Designing an antibody Fv against a Cro/CI family regulator

Our target was a Cro/CI family transcriptional regulator from Pseudomonadota. Its site combined a helical surface with an extended stretch near the C-terminus, rich in glycine, proline and charged residues.

Here is the target sequence: MSTVALLEAIKDAGGQGKLAAKIGKRQGHIGNWLHRDKKVPAEACAAIELATSGKVTRYDLRPDVFGPKPGRDAE

And here is the Fv we started from: VH: EVQLVESGGGLVQPGGSLRLSCAASGYTISKFQMHWVRQAPGKGLEWVGYNYPKEDYTNYNEKFKGRFTISSDKSKNTAYLQMNSLRAEDTAVYYCSRVTRFGAYKYWGQGTLVTVSS VL: DIQMTQSPSSLSASVGDRVTITCRASQAILIFLAWYQQKPGKAPKLLIYSASKLQTGVPSRFSGSGSGTDFTLTISSLQPEDFATYYCQEYLGKHRTFGQGTKVEIK

A model of the two together, with the target as the first chain:
């Protein structure tokens, strides 16, 4: 689920506010995605992927947009 | 180490069929998408499609739908490209490639040549 | 589908030259762009992923830049082993599109 992946990104950043800062958003945006929308906007997925150094990818966040995960590999 | 070995290429007449194999070692194919990419002599690279064995999911370049079928056999750790109704323009080296978890093509086989000629 | 246009189609350069190859996408692909090197008779080799990330084992003279629709591969000081054809490739969604390729030849 994309909400599970967003929670992992929040944990990686150290909180909603810290993730928001890393991706150029406000904490309220992250909260709305998590609780209201129950999904991350497709256009935010690249920034989250970069902010987590690839721990959470666009495939994790929005498989409906980007397709199934390519796989898991340590890079 | 990850290795991919294509086989099954050869000479075939127009209208014929051929099945290519991509034998994988060093990882379990069900865990990653396996892509097919072809290259006509002297030309660029062209994506054919992929299979994701874990979900039995396949996606094709629209150009090849109806003629080409991509599949896999997890028990043999092997991916397949079935090509039907072959035409001269299908003459190419066919590569299999496994993506990284980010979606880029890190691992490639050596390629297998398919020649479609009278 | 997304179209990828590389420029130039070919170029001649000397060892030591700075070489720049560009790639343009017909629509925004964010950073989901890879660069590959291919030598005659060999499979392509991944150089750059995520527009600018250097693949492990690739020499630091290779670099990538860009986001959105316009991307650049730079070789800071061309070496003899760098004479090859280079391809960009988008991997934004479910489909994949390669650029037409850029052949780098010895002058």
């Amino acid at each position: 689920m994309s909400t599970v992946a967003l929670l992992e990104a929040i944990k990686d950043a150290g909180g909603q506010g810290k993730l928001a800062a890393k991706i150029g958003k406000r904490q309220g945006h992250i909260g709305n995605w998590l609780h209201r929308d129950k999904k991350v906007p497709a256009e935010a997925c690249a920034a989250i992927e970069l902010a987590t150094s690839g721990k959470v990818t666009r495939y994790d966040l929005r498989p409906d947009v980007f397709g199934p995960k390519p796989g898991r590999d340590a890079e | 180490e990850v290795q991919l070995v294509e086989s099954g290429g050869g000479l075939v007449q127009p209208g014929g069929s051929l099945r290519l194999s991509c034998a994988a070692s060093g990882y379990t194919i069900s865990k990653f998408q396996m892509h097919w990419v072809r290259q006509a002599p002297g030309k660029g690279l062209e994506w054919v499609g992929y299979n994701y064995p874990k979900e039995d999911y396949t996606n094709y370049n629209e150009k090849f739908k109806g003629r080409f079928t991509i599949s896999s056999d997890k028990s043999k750790n092997t991916a397949y490209l079935q090509m039907n109704s072959l035409r001269a323009e299908d003459t190419a080296v066919y590569y299999c490639s496994r993506v990284t978890r980010f979606g880029a093509y890190k691992y490639w086989g050596q390629g297998t040549l398919v020649t479609v000629s009278s | 589908d997304i179209q990828m246009t590389q420029s130039p189609s070919s170029l001649s350069a000397s060892v030591g030259d700075r070489v720049t190859i560009t790639c343009r996408a017909s629509q925004a692909i964010l950073i989901f762009l890879a660069w590959y090197q291919q030598k005659p008779g060999k499979a392509p080799k991944l150089l750059i992923y995520s527009a600018s990330k250097l693949q492990t084992g690739v020499p630091s003279r290779f670099s990538g830049s860009g986001s959105g629709t316009d991307f650049t591969l730079t070789i800071s000081s061309l070496q003899p082993e760098d004479f090859a054809t280079y391809y960009c490739q988008e991997y934004l969604g479910k489909h994949r599109t390669f650029g037409q390729g850029t052949k780098v030849e010895i002058k």

Each chain is numbered sequentially, not by an antibody scheme. At the start, the light chain sat against target A46, E49, L50 and R58 and reached F66, while the heavy chain followed the target's tail from P68 to D73. Every structure and outcome you will meet came from prediction, and none was checked in the laboratory. A script chose the swaps, building each design on the running best.

1. We began with heavy-chain T100I, R101L and Y107R. T100 had grazed target P70, R101 had rested on target R72 and hydrogen-bonded to the backbone of target G54, and Y107 had brushed target D73. Predicted affinity increased greatly, and this became the running best. L101 now lay among target T57, Y59, K69, P70 and R72, with a backbone-to-backbone hydrogen bond to target G71. I100 met target D73, while R107 made no lasting contact. Heavy-chain Y52 gained a hydrogen bond to the target's K69 backbone, and heavy-chain Q33 lost its backbone bonds to the tail. Leucine plausibly suited a patch of rings and long side-chain stems better than an arginine beside other positive charges, but the three swaps shared the credit.

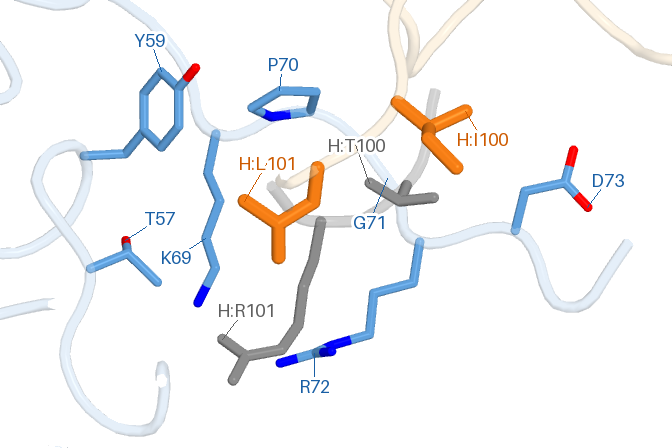
Heavy-chain R101L and T100I are shown with target Y59, K69, P70, R72 and D73, with old side chains gray, new ones orange and target residues blue. These views use one predicted model apiece and draw its polar contacts as dashes; the text follows the consensus of the predictions, so the two can differ.

2. Next came light-chain F32R, Y91F and G93E. F32 had leaned on target A46, the backbone of Y91 had hydrogen-bonded to target R58, and G93 had only skimmed target R58 and F66. The design was expected to be a much weaker binder. The model could not place it reliably, so we had no new contacts to read. Replacing a ring with a positive charge on this largely nonpolar face, near target R58, was one possible cause.

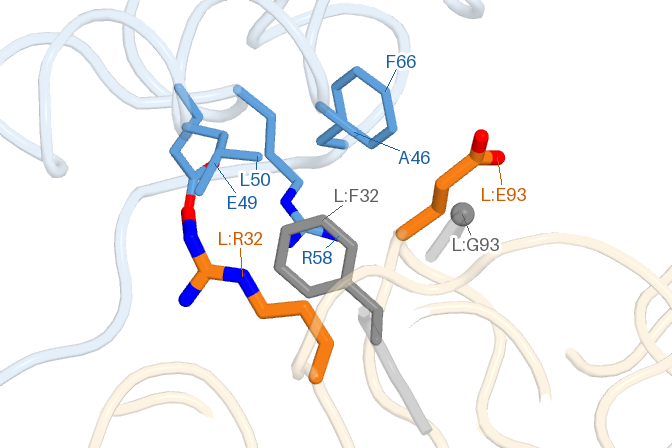
Light-chain F32R and G93E are shown with target A46, E49, L50, R58 and F66.

3. Here heavy-chain Y52H joined light-chain I31T and L92E. Y52 had covered target P68 and bonded to the target's K69 backbone, I31 had touched target L50, and L92 had offered its backbone to target R58. By the model, this Fv was far less likely to bind, and its position was uncertain. All three swaps gave up nonpolar surface, which may have loosened both chains' hold at once.

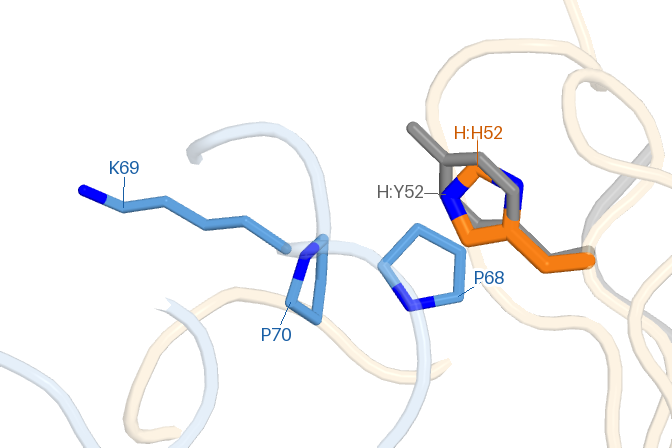
Heavy-chain Y52H is shown with target P68, K69 and P70.

4. We then tried heavy-chain F32Q and L101S. F32 had lain against target G71, and L101 had occupied the patch around target Y59, K69 and P70. Predicted binding was sharply reduced, and no dependable complex emerged. Serine could keep the backbone hydrogen bond in principle, but was probably too small to replace leucine's packing.

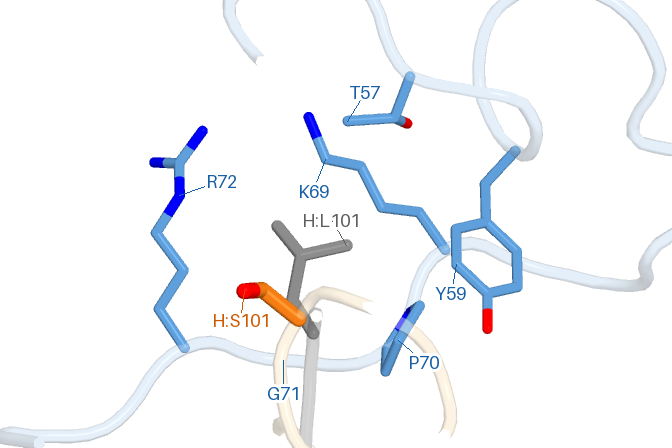
Heavy-chain L101S is shown with target T57, Y59 and K69 through R72.

5. This design paired heavy-chain R107Y, a return to the original residue, with light-chain G93M. R107 had no persistent target contact, and G93 had merely grazed target R58 and F66. The pair was computed to be highly unfavorable, with no settled binding position. The earlier contacts did not explain so large a change.

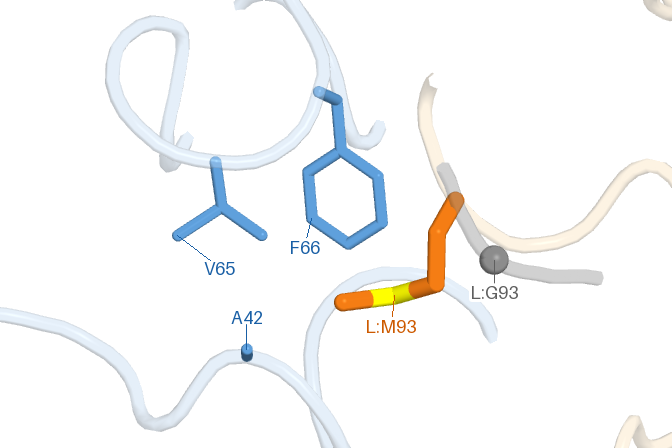
Light-chain G93M is shown with target A42, V65 and F66.

6. Now consider heavy-chain F32R, I100T and L101S. F32 had touched target G71, I100 had touched target D73, and L101 had filled the patch beside target Y59. Predicted affinity decreased steeply, and the docking was unreliable. The recurrence of L101S added to our suspicion of serine, though an arginine near target R72 could also have hurt.

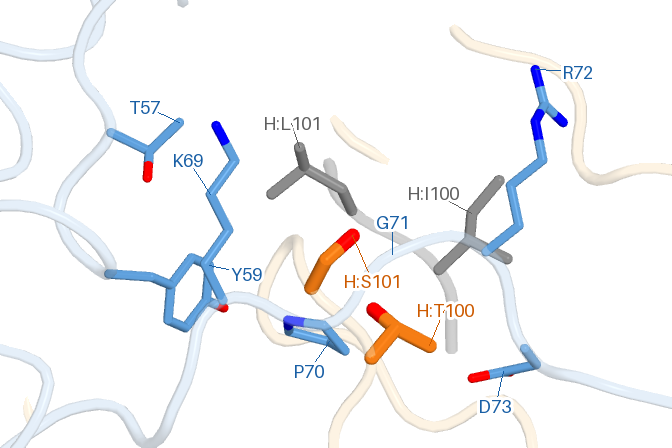
Heavy-chain L101S and I100T are shown with target T57, Y59 and K69 through D73.

7. We moved to heavy-chain Y52L and E55Y, with light-chain G93D. Y52 and E55 had both contacted target P68, Y52 had also bonded to the target's K69 backbone, and G93 had sat lightly by target R58 and F66. This was expected to be a weaker binder, and the Fv shifted on the target. L52 now met target V65, F66 and G67, Y55 met target P63, and heavy-chain Q33 moved from target P70 to F66. D93 ended up near the similarly charged target E43. That repulsion, and leucine's inability to make a side-chain hydrogen bond, may both have contributed.

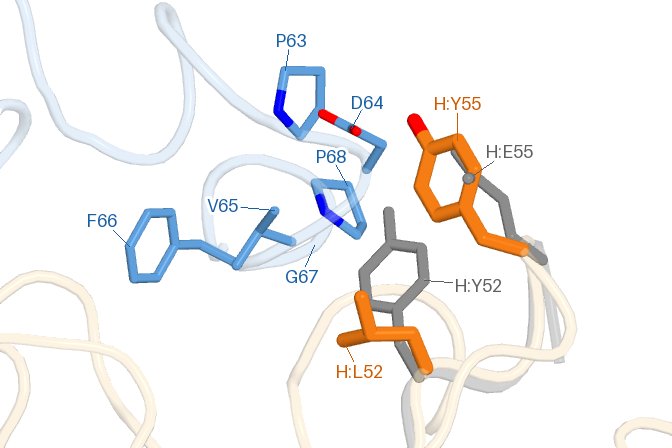
Heavy-chain Y52L and E55Y are shown with target P63 through P68, with the old binder superimposed on the new pose.

8. The next swaps were heavy-chain R98K and light-chain L92V. R98 had formed salt bridges with target D73 and E75, and the backbone of L92 had bonded to target R58. Although both swaps looked conservative, they were computed to be strongly unfavorable, leaving no trustworthy structure. Lysine keeps the charge but lacks arginine's broad hydrogen-bonding head, and valine's branching might have disturbed the loop backbone.

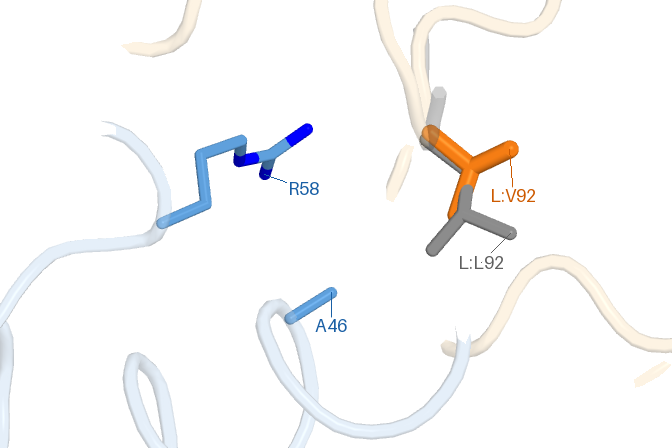
Light-chain L92V is shown with target A46 and R58, with the variant overlaid on the earlier design's pose.

9. Heavy-chain F32H and Q33G came with light-chain L92F. F32 and Q33 had lain against target G71 and P70 respectively, and L92 had made its backbone bond to target R58. The model judged binding much less likely and found no convincing arrangement. Glycine removed the side chain that met the proline, and the larger F92 might have crowded its surroundings.

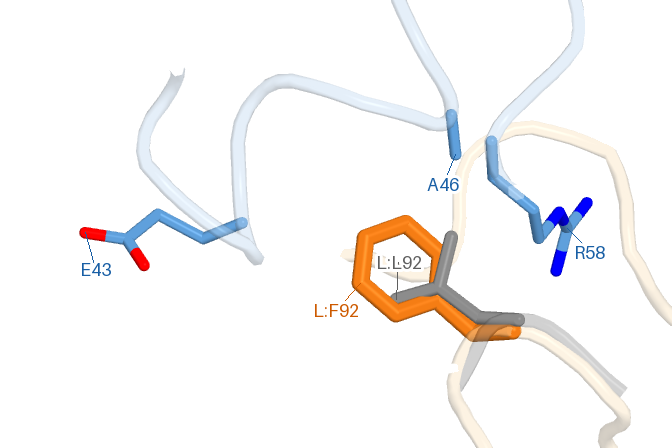
Light-chain L92F is shown with target E43, A46 and R58, with the variant overlaid on the earlier design's pose.

10. We turned to heavy-chain Y52R and I100L. Y52 had engaged target P68 and the K69 backbone, and I100 had rested on target D73. Predicted affinity decreased by a wide margin. Yet R52 and L100 kept those same contacts, and heavy-chain K106 even gained a salt bridge to target D73. Heavy-chain L101 did lose target P70, and tyrosine's ring may fit a proline better than arginine does, but the contacts accounted poorly for the size of the drop.

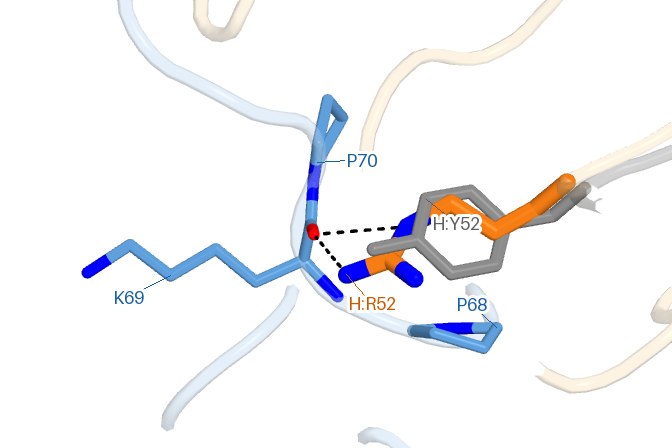
Heavy-chain Y52R is shown with target P68, K69 and P70.

11. This design combined heavy-chain F32L and L101F with light-chain L30P. F32 had touched target G71, L101 had nestled by target Y59 and K69, and L30 had covered target A46, A47 and L50. We obtained what was expected to be a far weaker binder, with no well-defined placement. Phenylalanine may have been too bulky for leucine's niche, and proline may have bent the light-chain loop away from the helix.

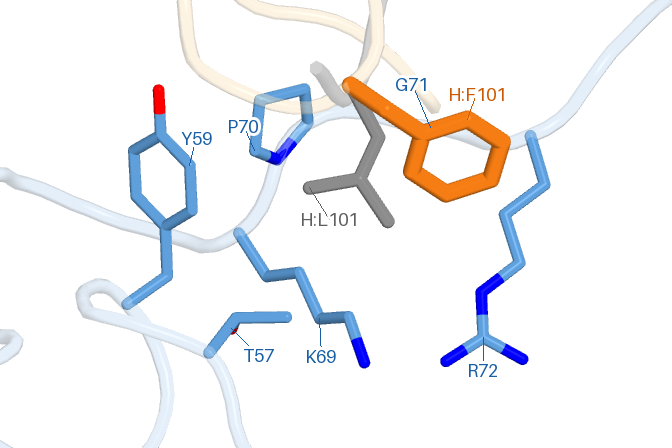
Heavy-chain L101F is shown with target T57, Y59 and K69 through R72.

12. Two earlier swaps then came together, heavy-chain I100T and light-chain G93M. I100 had contacted target D73, and G93 had scarcely reached target R58 and F66. Predicted binding was improved, and both swaps entered the running best. T100 still touched target D73, and M93 now lay against target F66. Heavy-chain Y52 spread onto target K69 and P70 and added a hydrogen bond to the target's G71 backbone, while heavy-chain K31 lost its bond there. Flexible methionine plausibly suited the aromatic ring, and polar threonine the aspartate. In hindsight, design 5 may have suffered from losing heavy-chain R107, although G93M could also have depended on T100.

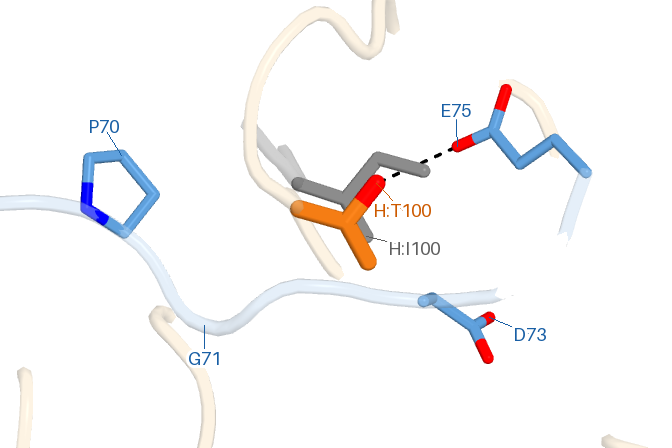
Heavy-chain I100T is shown with target P70, G71, D73 and E75.

13. From there we tried heavy-chain T28D, I29V and F32Q. Neither T28 nor I29 had held a steady target contact, while F32 had lain against target G71 and R72. This Fv was more likely to bind, by the model, and became the running best with all three swaps. D28 and V29 stayed clear of the target, but Q32 hydrogen-bonded to the target's R72 backbone. Heavy-chain T100 gained target R72, heavy-chain K106 formed a salt bridge with target D73, and heavy-chain F102 lost target G54 and T57. An amide suits an exposed backbone, though Q32 was never tested alone. Its presence here also made L101S the likelier problem in design 4.

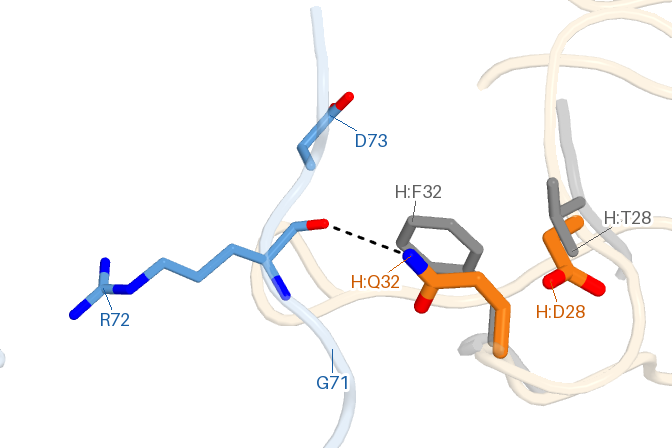
Heavy-chain F32Q and T28D are shown with target G71, R72 and D73.

14. Next were heavy-chain Y57W, R98N and T100V. Y57 had rested on target P68, R98 had formed a salt bridge with target D73, and T100 had touched target R72 and D73. The combination was computed to be very unfavorable, and the complex was left unresolved. Neutral asparagine could not keep the salt bridge, a likely cost, although tryptophan's bulk or the lost threonine hydroxyl might have mattered too.

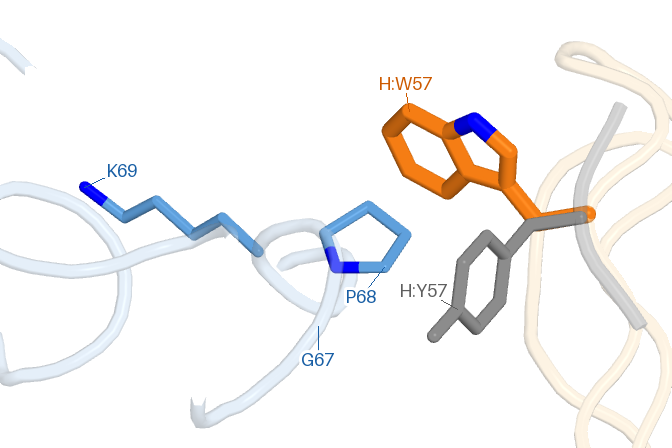
Heavy-chain Y57W is shown with target G67, P68 and K69, with the variant overlaid on the earlier design's pose.

15. Heavy-chain Y52H returned, now with light-chain I31V and L92M. Y52 had run along target P68 to P70, bonding to the target's backbone at K69 and G71. I31 had met target L50, and L92 had both touched and bonded to target R58. Predicted binding was greatly reduced, with no credible placement. The light-chain swaps were chemically milder than in design 3, which cast suspicion on histidine, too short to reproduce the reach of tyrosine's hydroxyl.

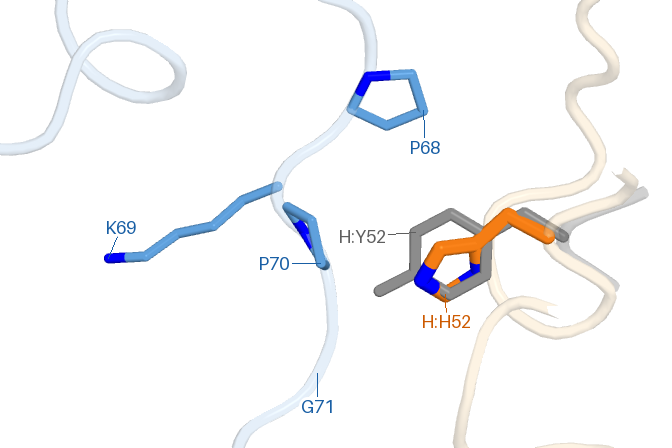
Heavy-chain Y52H is shown with target P68 through G71, with the variant overlaid on the earlier design's pose.

16. Heavy-chain Y52R was paired with heavy-chain E55R. Y52 had held the target's P68 to G71 stretch, and E55 had touched target P68. Predicted affinity decreased heavily, and the model could not settle on a complex. Losing the ring while adding positive charge near target K69 was a plausible reason.

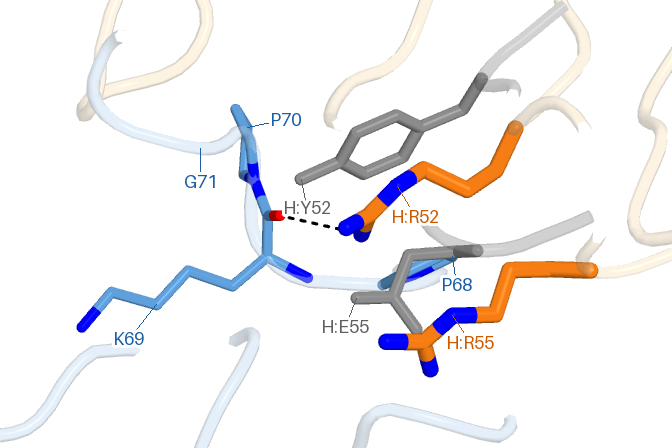
Heavy-chain Y52R and E55R are shown with target P68 through G71.

The overall best was design 13, which had a confidently modelled interface and was expected to be a much stronger binder than the start. It carried heavy-chain T28D, I29V, F32Q, R101L and Y107R, plus light-chain G93M, with heavy-chain position 100 back at threonine.

Its sequence was: VH: EVQLVESGGGLVQPGGSLRLSCAASGYDVSKQQMHWVRQAPGKGLEWVGYNYPKEDYTNYNEKFKGRFTISSDKSKNTAYLQMNSLRAEDTAVYYCSRVTLFGAYKRWGQGTLVTVSS VL: DIQMTQSPSSLSASVGDRVTITCRASQAILIFLAWYQQKPGKAPKLLIYSASKLQTGVPSRFSGSGSGTDFTLTISSLQPEDFATYYCQEYLMKHRTFGQGTKVEIK

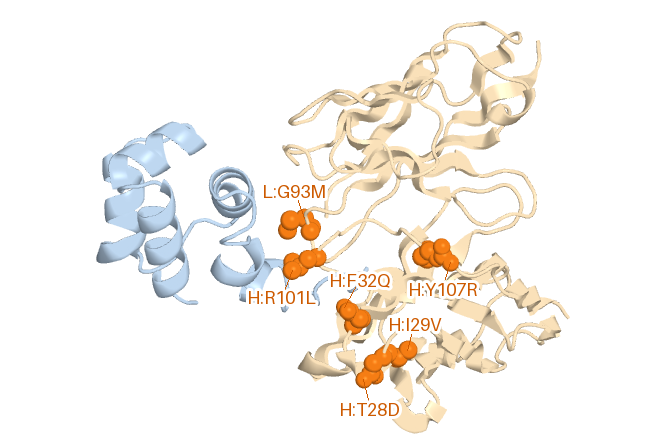
The whole final complex is shown with the target pale blue, the binder pale orange and side chains that differ from the start as orange spheres.

So what did this target want? Along its tail, the predictions favored heavy-chain Y52, with a ring for the prolines and a hydroxyl for the backbone, and heavy-chain L101, a medium-sized nonpolar residue against target Y59 and K69. They favored polar heavy-chain Q32 and T100 beside target R72, and positive heavy-chain R98 and K106 for target D73. On the helical face, they favored nonpolar light-chain L30, I31 and F32 around target A46 and L50, and light-chain M93 against target F66. The backbone of light-chain Y91 and L92 stayed available to target R58.

The predictions argued against replacing heavy-chain Y52 or R98, shrinking or enlarging heavy-chain L101, altering light-chain L92, or placing an acid at light-chain position 93. Heavy-chain R107 also seemed worth keeping, despite its lack of contacts. Because every swap came with others, these preferences remain inferences from combinations.